# Fitting a helical minibinder to a hydrogenase chaperone

How do you hold on to a surface where greasy side chains, charged groups and bare backbone lie side by side? Covering nonpolar carbon releases water, but covering a polar group carries a cost unless something replaces the water it loses. That was the problem posed by a site spanning strands, loops and a helix on our target, a HypC/HybG/HupF family hydrogenase formation chaperone from Gammaproteobacteria.

The target sequence was: MCLGVPAQIIAIADAEQQLVTVSLNGLKRDVNAACVWTETPETLLEQWVLVHVGFALAIVSEQEANETLELIQQMGCNDEIH

The starting minibinder, 69 residues long, was: SDDEAIRALIRRVEEAWRELVRLLKELLRAGRGEGSEELRRRIREAMREFTRLAEELIREVERRKRRRQ

Modelled complex:
Amino acid sequence: MCLGVPAQIIAIADAEQQLVTVSLNGLKRDVNAACVWTETPETLLEQWVLVHVGFALAIVSEQEANETLELIQQMGCNDEIH
Amino acid sequence: SDDEAIRALIRRVEEAWRELVRLLKELLRAGRGEGSEELRRRIREAMREFTRLAEELIREVERRKRRRQ
């Protein structure tokens, strides 16, 4: 995987381990949010993040996330099921 | 400080990602393959740079967690 994939934080999965649940196209997975973790982790809910190798690396705007997802779809770099 | 190093790496990751996105947009707009070999080379370089910075950020964050434990 060569491009960070945007996904939306929908839950705090484990605050002690700094894990959040992200969603992209209805697919959910837990990722390590240590890079973006704050003292008020509930503020992460609904934020879009760049995901790379199981880590949320940075918060991005919804507009940037949508533009990137559109590019991924057009370039055929999206994460195909199968 | 370590906090400043992490913030700087995050900024560099964001910048590298935005540059990669910009180049991909340029490739799609070029559409016809004219001169696209150079653009494809620049994209490969940007992907490597993003990956390098992203993995450095991850290593630094994990290193700091170990020190805190």
């Amino acid at each position: 995987m060569c491009l960070g994939v945007p996904a939306q934080i929908i839950a705090i999965a484990d605050a002690e381990q700094q894990l959040v649940t992200v969603s992209l196209n209805g697919l959910k997975r837990d990722v390590n949010a240590a890079c973006v973790w704050t003292e008020t982790p509930e503020t992460l809910l609904e934020q879009w993040v760049l995901v790379h190798v199981g880590f949320a690396l940075a918060i991005v705007s919804e507009q940037e996330a949508n533009e990137t997802l559109e590019l991924i779809q057009q370039m055929g770099c999206n994460d195909e099921i199968h | 400080s370590d906090d400043e190093a992490i913030r700087a790496l995050i900024r560099r990751v964001e910048e590298a990602w935005r540059e990669l996105v910009r180049l991909l947009k340029e490739l799609l707009r070029a559409g016809r393959g004219e001169g696209s070999e150079e653009l494809r080379r620049r994209i490969r370089e940007a992907m490597r740079e993003f990956t390098r910075l992203a993995e450095e950020l991850i290593r630094e964050v994990e290193r700091r967690k170990r020190r805190r434990q």

All the structures and outcomes here were computed, and none was measured.

The binder met the target with two helices. The first lay against the target's helical residues from E64 to M75 and reached strand residues L50, L57 and A58. The second covered target H52, F55 and L57, along with the loops around G4 and C35. A script made each mutant by changing the best design so far, which I will call the parent sequence.

## Beside the target's N-terminus

Under F50W, predicted binding to the target was worse. The binder's F50, on helix 2, had rested on target G4 and L57, whereas tryptophan kept only G4. Binder M47 also lost target C2, and binder A54 lost target H52. The larger ring probably could not settle into the same space without disturbing its neighbors, and the starting design remained the parent sequence.

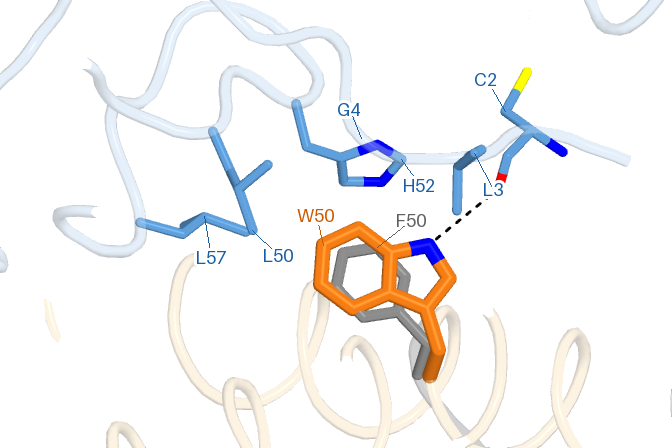
F50W is shown near target C2, G4, H52 and L57, with the old side chain gray, the new one orange and the target's residues blue. Each close-up shows one of several predicted models, with close polar atoms joined by dashes; the text counts only contacts that most of the models share.

Binding-wise, the M47R mutant was predicted to be improved. Methionine at this helix 2 position had packed against target C2, while arginine only grazed M1 and C2, so the contacts do not explain the gain. Perhaps a positive charge suited a target that is acidic overall. M47R was carried forward into the parent sequence.

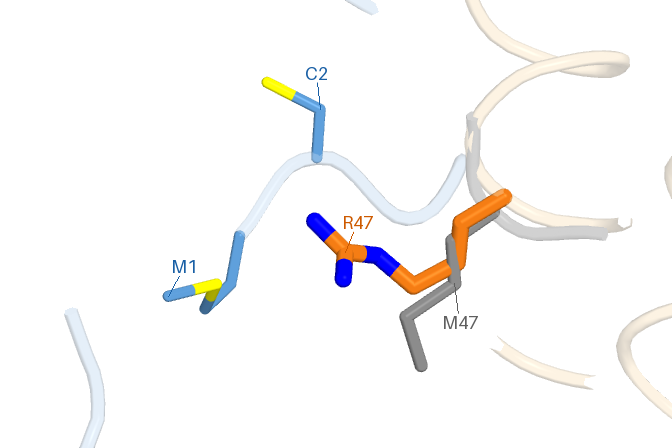
M47R is shown beside target M1 and C2.

## Along the second helix

For the K65Q mutant, the modelled interface bound about as well as before. The binder's lysine had hydrogen-bonded to target Q18. Glutamine kept that bond, made another to target N32 and leaned on target A34, while binder V61 lost its own contact with A34. The gains and the loss may have cancelled, and the change was not kept.

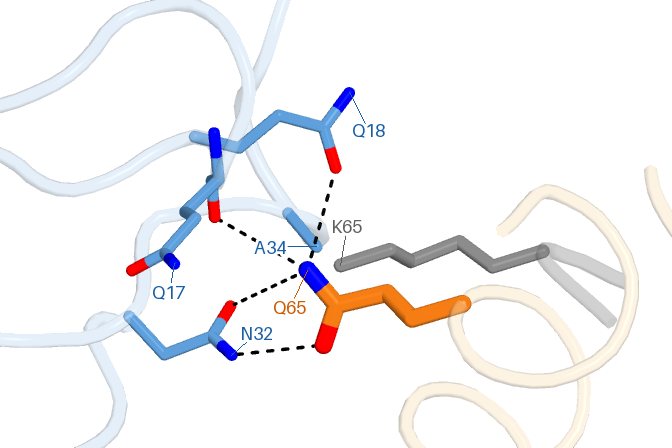
K65Q is shown with target Q17, Q18, N32 and A34.

Under F50W, tried now with R47 in place, binding was again predicted to be worse. In this parent sequence, phenylalanine touched target G4, H52 and L57, but tryptophan lay against L3 and G4. Binder V13 came away from target L57, and binder A54 from target H52. In both backgrounds, then, the bigger ring gave up target L57, which suggests a poor fit. F50 stayed.

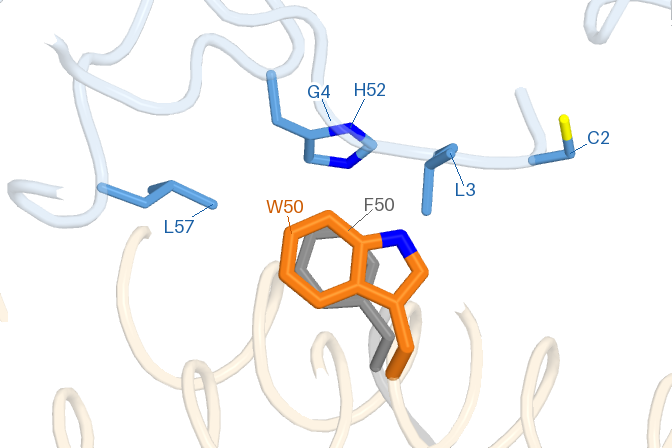
F50W is shown among target L3, G4, H52 and L57.

Binding-wise, the V61L mutant was severely impaired in the prediction. Valine had sat against target A34 and C35, and leucine traded A34 for F55. Binder I10 picked up target C35, but binder L24 lost target L71 and binder F50 lost target L57. One extra carbon and a different branch point may have been enough to shift how the whole binder sat. The change was dropped.

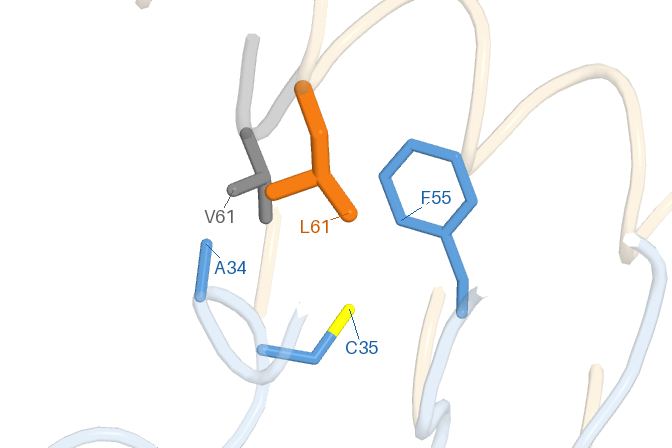
V61L is shown with target A34, C35 and F55.

For the F50Y mutant, the interface was expected to bind far worse. Tyrosine hydrogen-bonded to target H52 and the backbone of target G4, and still packed against H52. Yet phenylalanine's packing on target G4 and L57 was gone, and binder V13 lost target L57 too. I would infer that satisfying the hydroxyl drew the ring away from a more valuable nonpolar contact. The parent sequence kept phenylalanine.

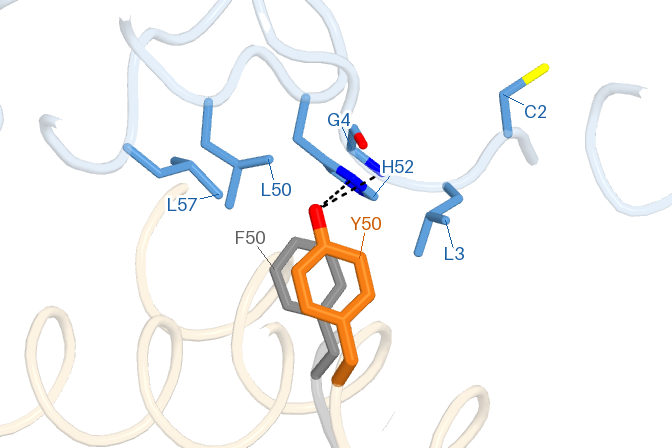
F50Y is shown near target G4, L50, H52 and L57.

Under T51L, computed binding was worse. The binder's threonine only brushed target H52, and leucine did no more, so the contacts leave this loss unexplained. The added hydrophobic bulk found no new packing, and the change was set aside.

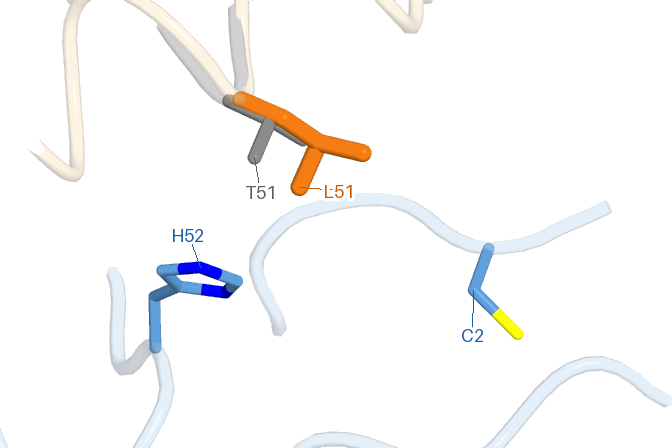
T51L is shown with target C2 and H52.

Predicted binding of the V61R mutant was badly impaired. Where valine had nestled against target A34 and C35, arginine could not be placed reliably, so I cannot tell you what it touched. Taken with leucine, it suggested that this loop had little room for anything longer than valine, which was retained.

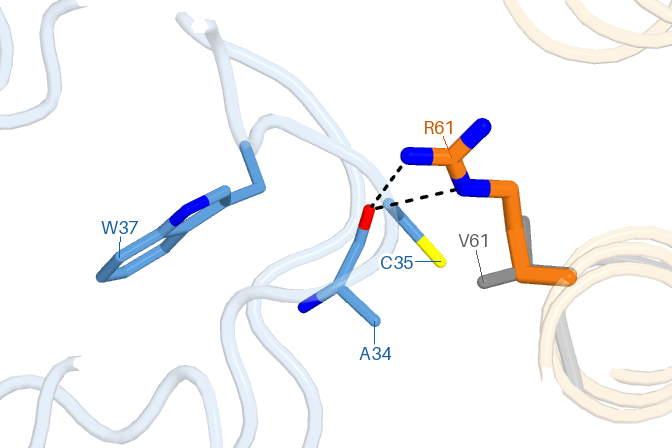
V61R is shown near target A34, C35 and W37.

## The first helix and the start of the second

For the K25N mutant, the modelled interface bound far worse. The binder's lysine, on helix 1, had done two jobs, forming a salt bridge with target E67 and packing against target L71. Asparagine, shorter and neutral, kept only the packing. Binder F50 gained a contact with target L50, but the missing charge pair apparently mattered more, and K25 stayed.

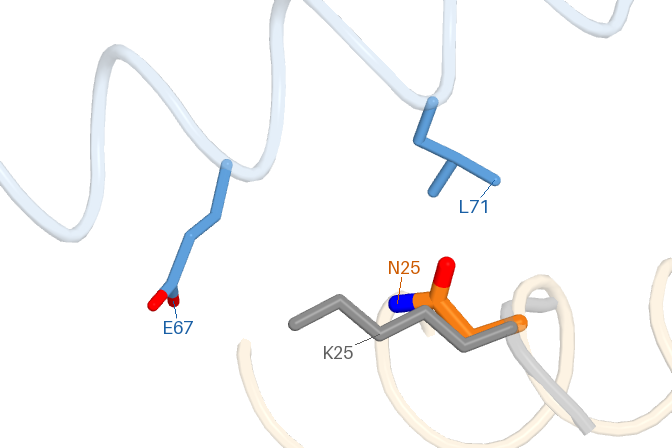
K25N is shown with target E67 and L71.

Under S36G, predicted binding was essentially unaffected. Neither serine nor glycine made lasting contact with the target from this early part of binder helix 2. Glycine can loosen a helix, but no clear cost or benefit appeared, and the parent sequence was left alone.

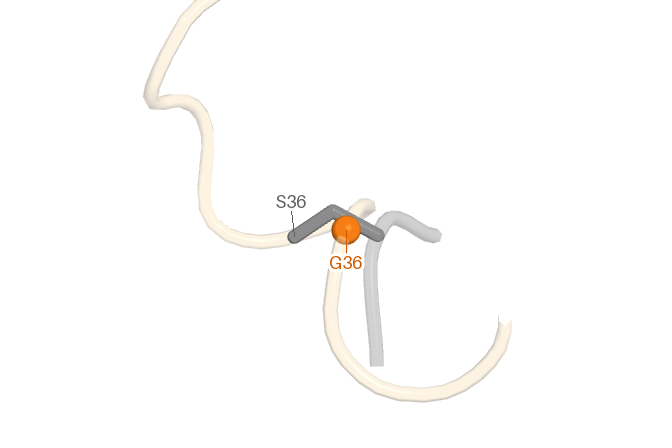
S36G is shown with no target residue near enough to be drawn.

Binding-wise, the R18D mutant was predicted to be greatly impaired. Arginine on binder helix 1 had formed a salt bridge with target E64, and the placement of aspartate was too uncertain to interpret. A plausible reading is that the change removed an attraction and set one negative charge near another. It was discarded.

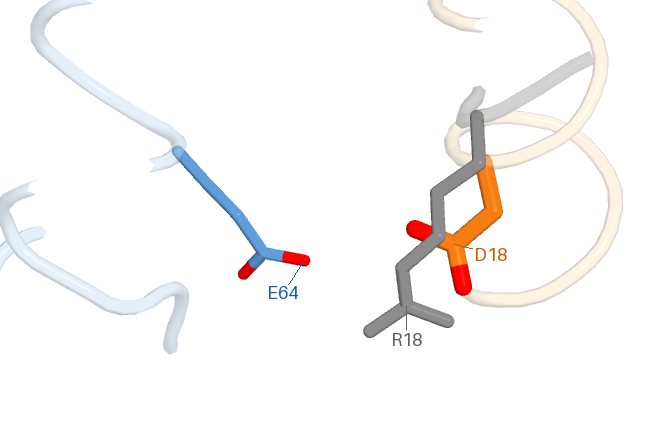
R18D is shown with target E64.

For the E14D mutant, the computed interface bound far worse. The binder's glutamate had rested against target A58, whereas aspartate, one methylene shorter, found no stable contact. Binder F50 also lost target L57. Since the charge was the same, the likely difference was how far the side chain's carbons could reach. This change was also left behind.

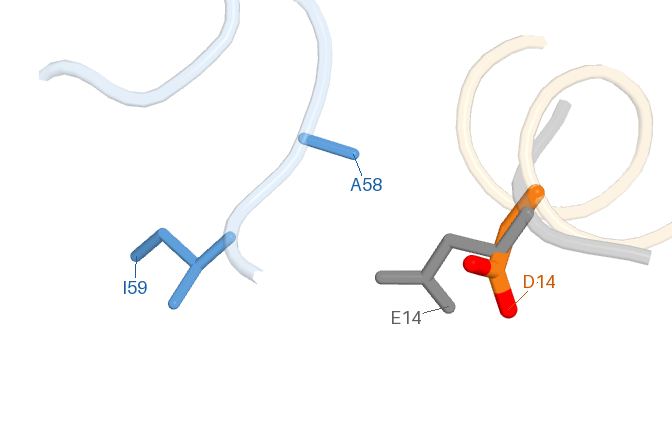
E14D is shown beside target A58 and I59.

Under L24W, binding was expected to be worse. Leucine on binder helix 1 had packed against target L71 and M75, and tryptophan kept both while extending to target I81. The contacts alone do not account for the result, although the rigid ring may have fitted awkwardly. Leucine stayed.

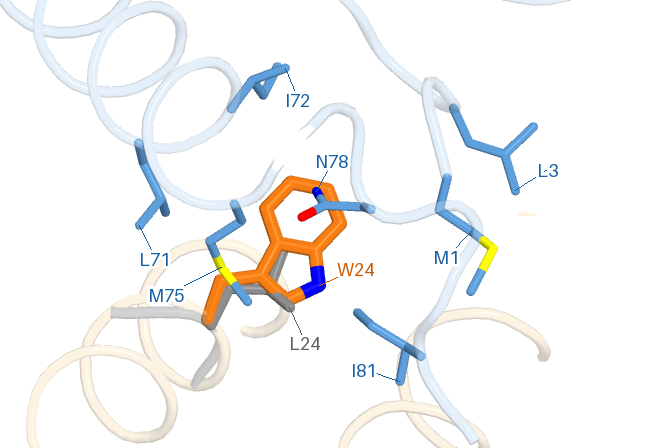
L24W is shown among target L3, L71, M75 and I81.

Binding-wise, the E14L mutant was improved in the prediction. Leucine lay against target A58 just as glutamate had, so the partner was the same and the chemistry differed. Together with the aspartate result, this suggested that the position needed nonpolar carbon within reach of A58, and did better without a carboxylate to pull out of water. E14L joined M47R in the parent sequence.

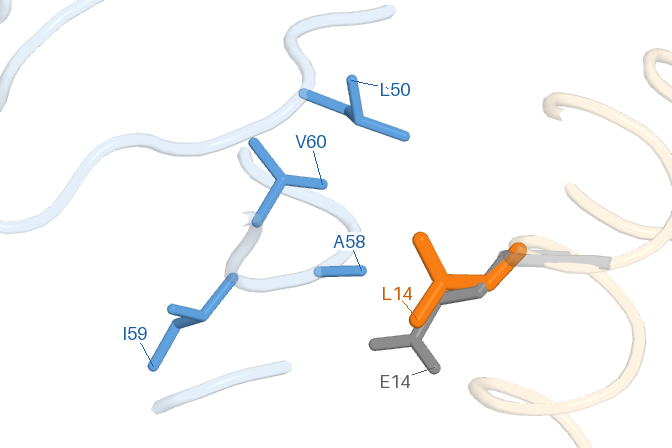
E14L is shown with target L50, A58, I59 and V60.

## The second helix and the target's strands

For the L57I mutant, the interface was predicted to bind worse. The binder's L57 had touched both C35 and the target's own L57. Isoleucine kept only target C35, and binder V13 lost target L57 as well. These two side chains are isomers, so the cost probably came from moving the branch closer to the backbone. The parent sequence kept leucine.

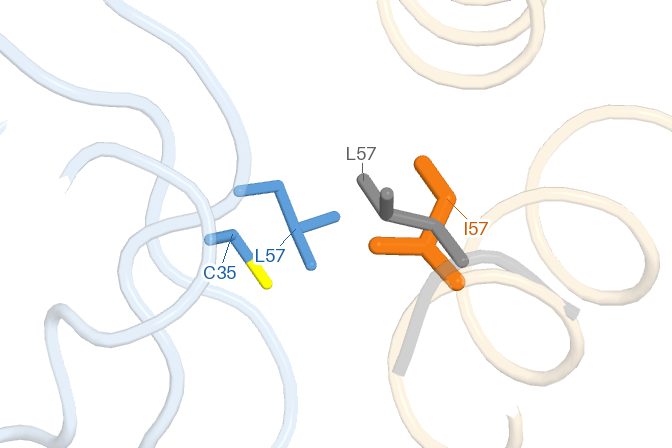
The binder's L57I is shown with target C35 and L57.

Under I43V, modelled binding was about the same. Neither side chain at this binder position had a persistent contact with the target, which may be why trimming a carbon mattered so little. The change was not adopted.

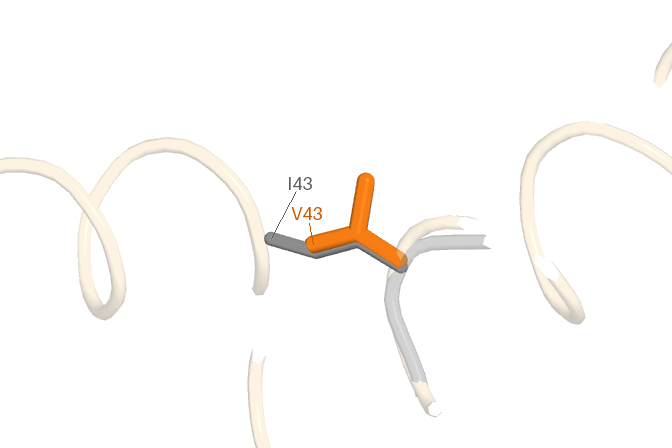
I43V is shown without target residues, as none lies close enough.

Predicted binding of the E55D mutant was practically unchanged. The binder's glutamate had no regular partner on the target, and aspartate merely skimmed target H52. The same shortening that had been so costly at position 14 was tolerated here, presumably because there was no packing to lose. E55 remained.

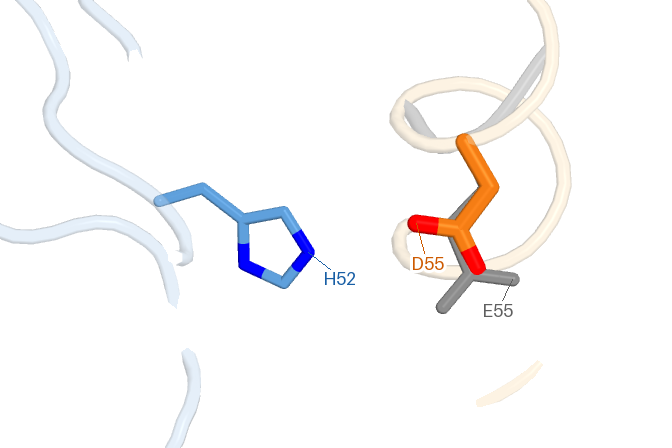
E55D is shown near target H52.

For the I58Y mutant, the computed interface bound worse. Tyrosine preserved isoleucine's contacts with target F55 and L57 and added a hydrogen bond to the backbone of target H52. Binder W17 gained target P6 and binder F50 gained target L50, while binder E62 lost target F55. Accommodating the ring may have cost more than the new contacts repaid, and the change was not kept.

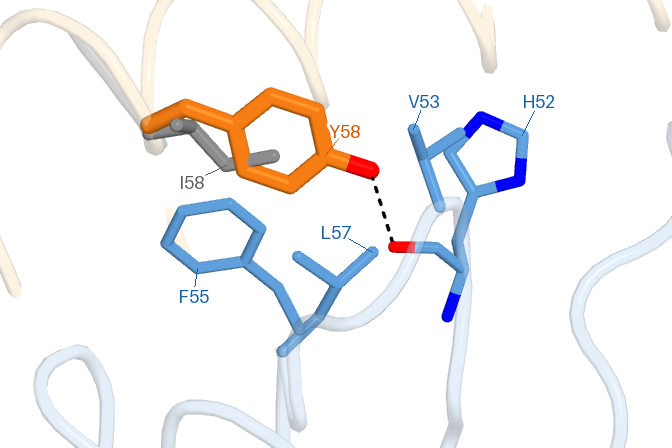
I58Y is shown with target H52, V53, F55 and L57.

## The interface as a whole

The best design carried E14L and M47R. It was predicted to bind far better than the starting design, and its interface was modelled with confidence.

Its sequence was: SDDEAIRALIRRVLEAWRELVRLLKELLRAGRGEGSEELRRRIREARREFTRLAEELIREVERRKRRRQ

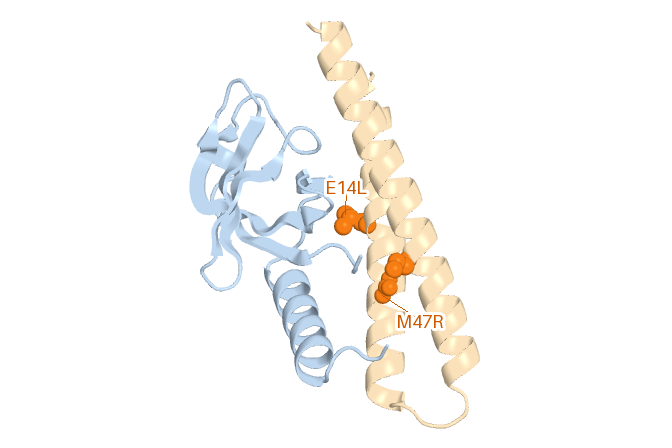
The final complex is shown with the target pale blue, the binder pale orange and the side chains from E14L and M47R as orange spheres.

So what did this target want? On binder helix 2, the predictions favored closely fitted nonpolar side chains: phenylalanine at 50, leucine at 57 and isoleucine at 58 around target L57, and a compact valine at 61 against target A34 and C35. Every mutant that lost a contact with target L57 was predicted to bind worse. At the edge, arginine was preferred to methionine at binder position 47, for reasons that remained unclear.

On helix 1, they favored leucine at 14 against target A58, leucine at 24 against target L71 and M75, and long, positive side chains at 18 and 25 to pair with target E64 and E67. Binder W17 packed against target L50, E64 and T68 and hydrogen-bonded to the backbone of G4, with binder I10, V13, L20 and L28 adding further packing, though none of those positions was varied.

The predictions argued against removing or reversing the positive charges at 18 and 25, putting a short acid at 14, and enlarging or rebranching the side chains at 24, 50, 57, 58 and 61. They favored preserving the nonpolar fit and the salt bridges over collecting extra hydrogen bonds.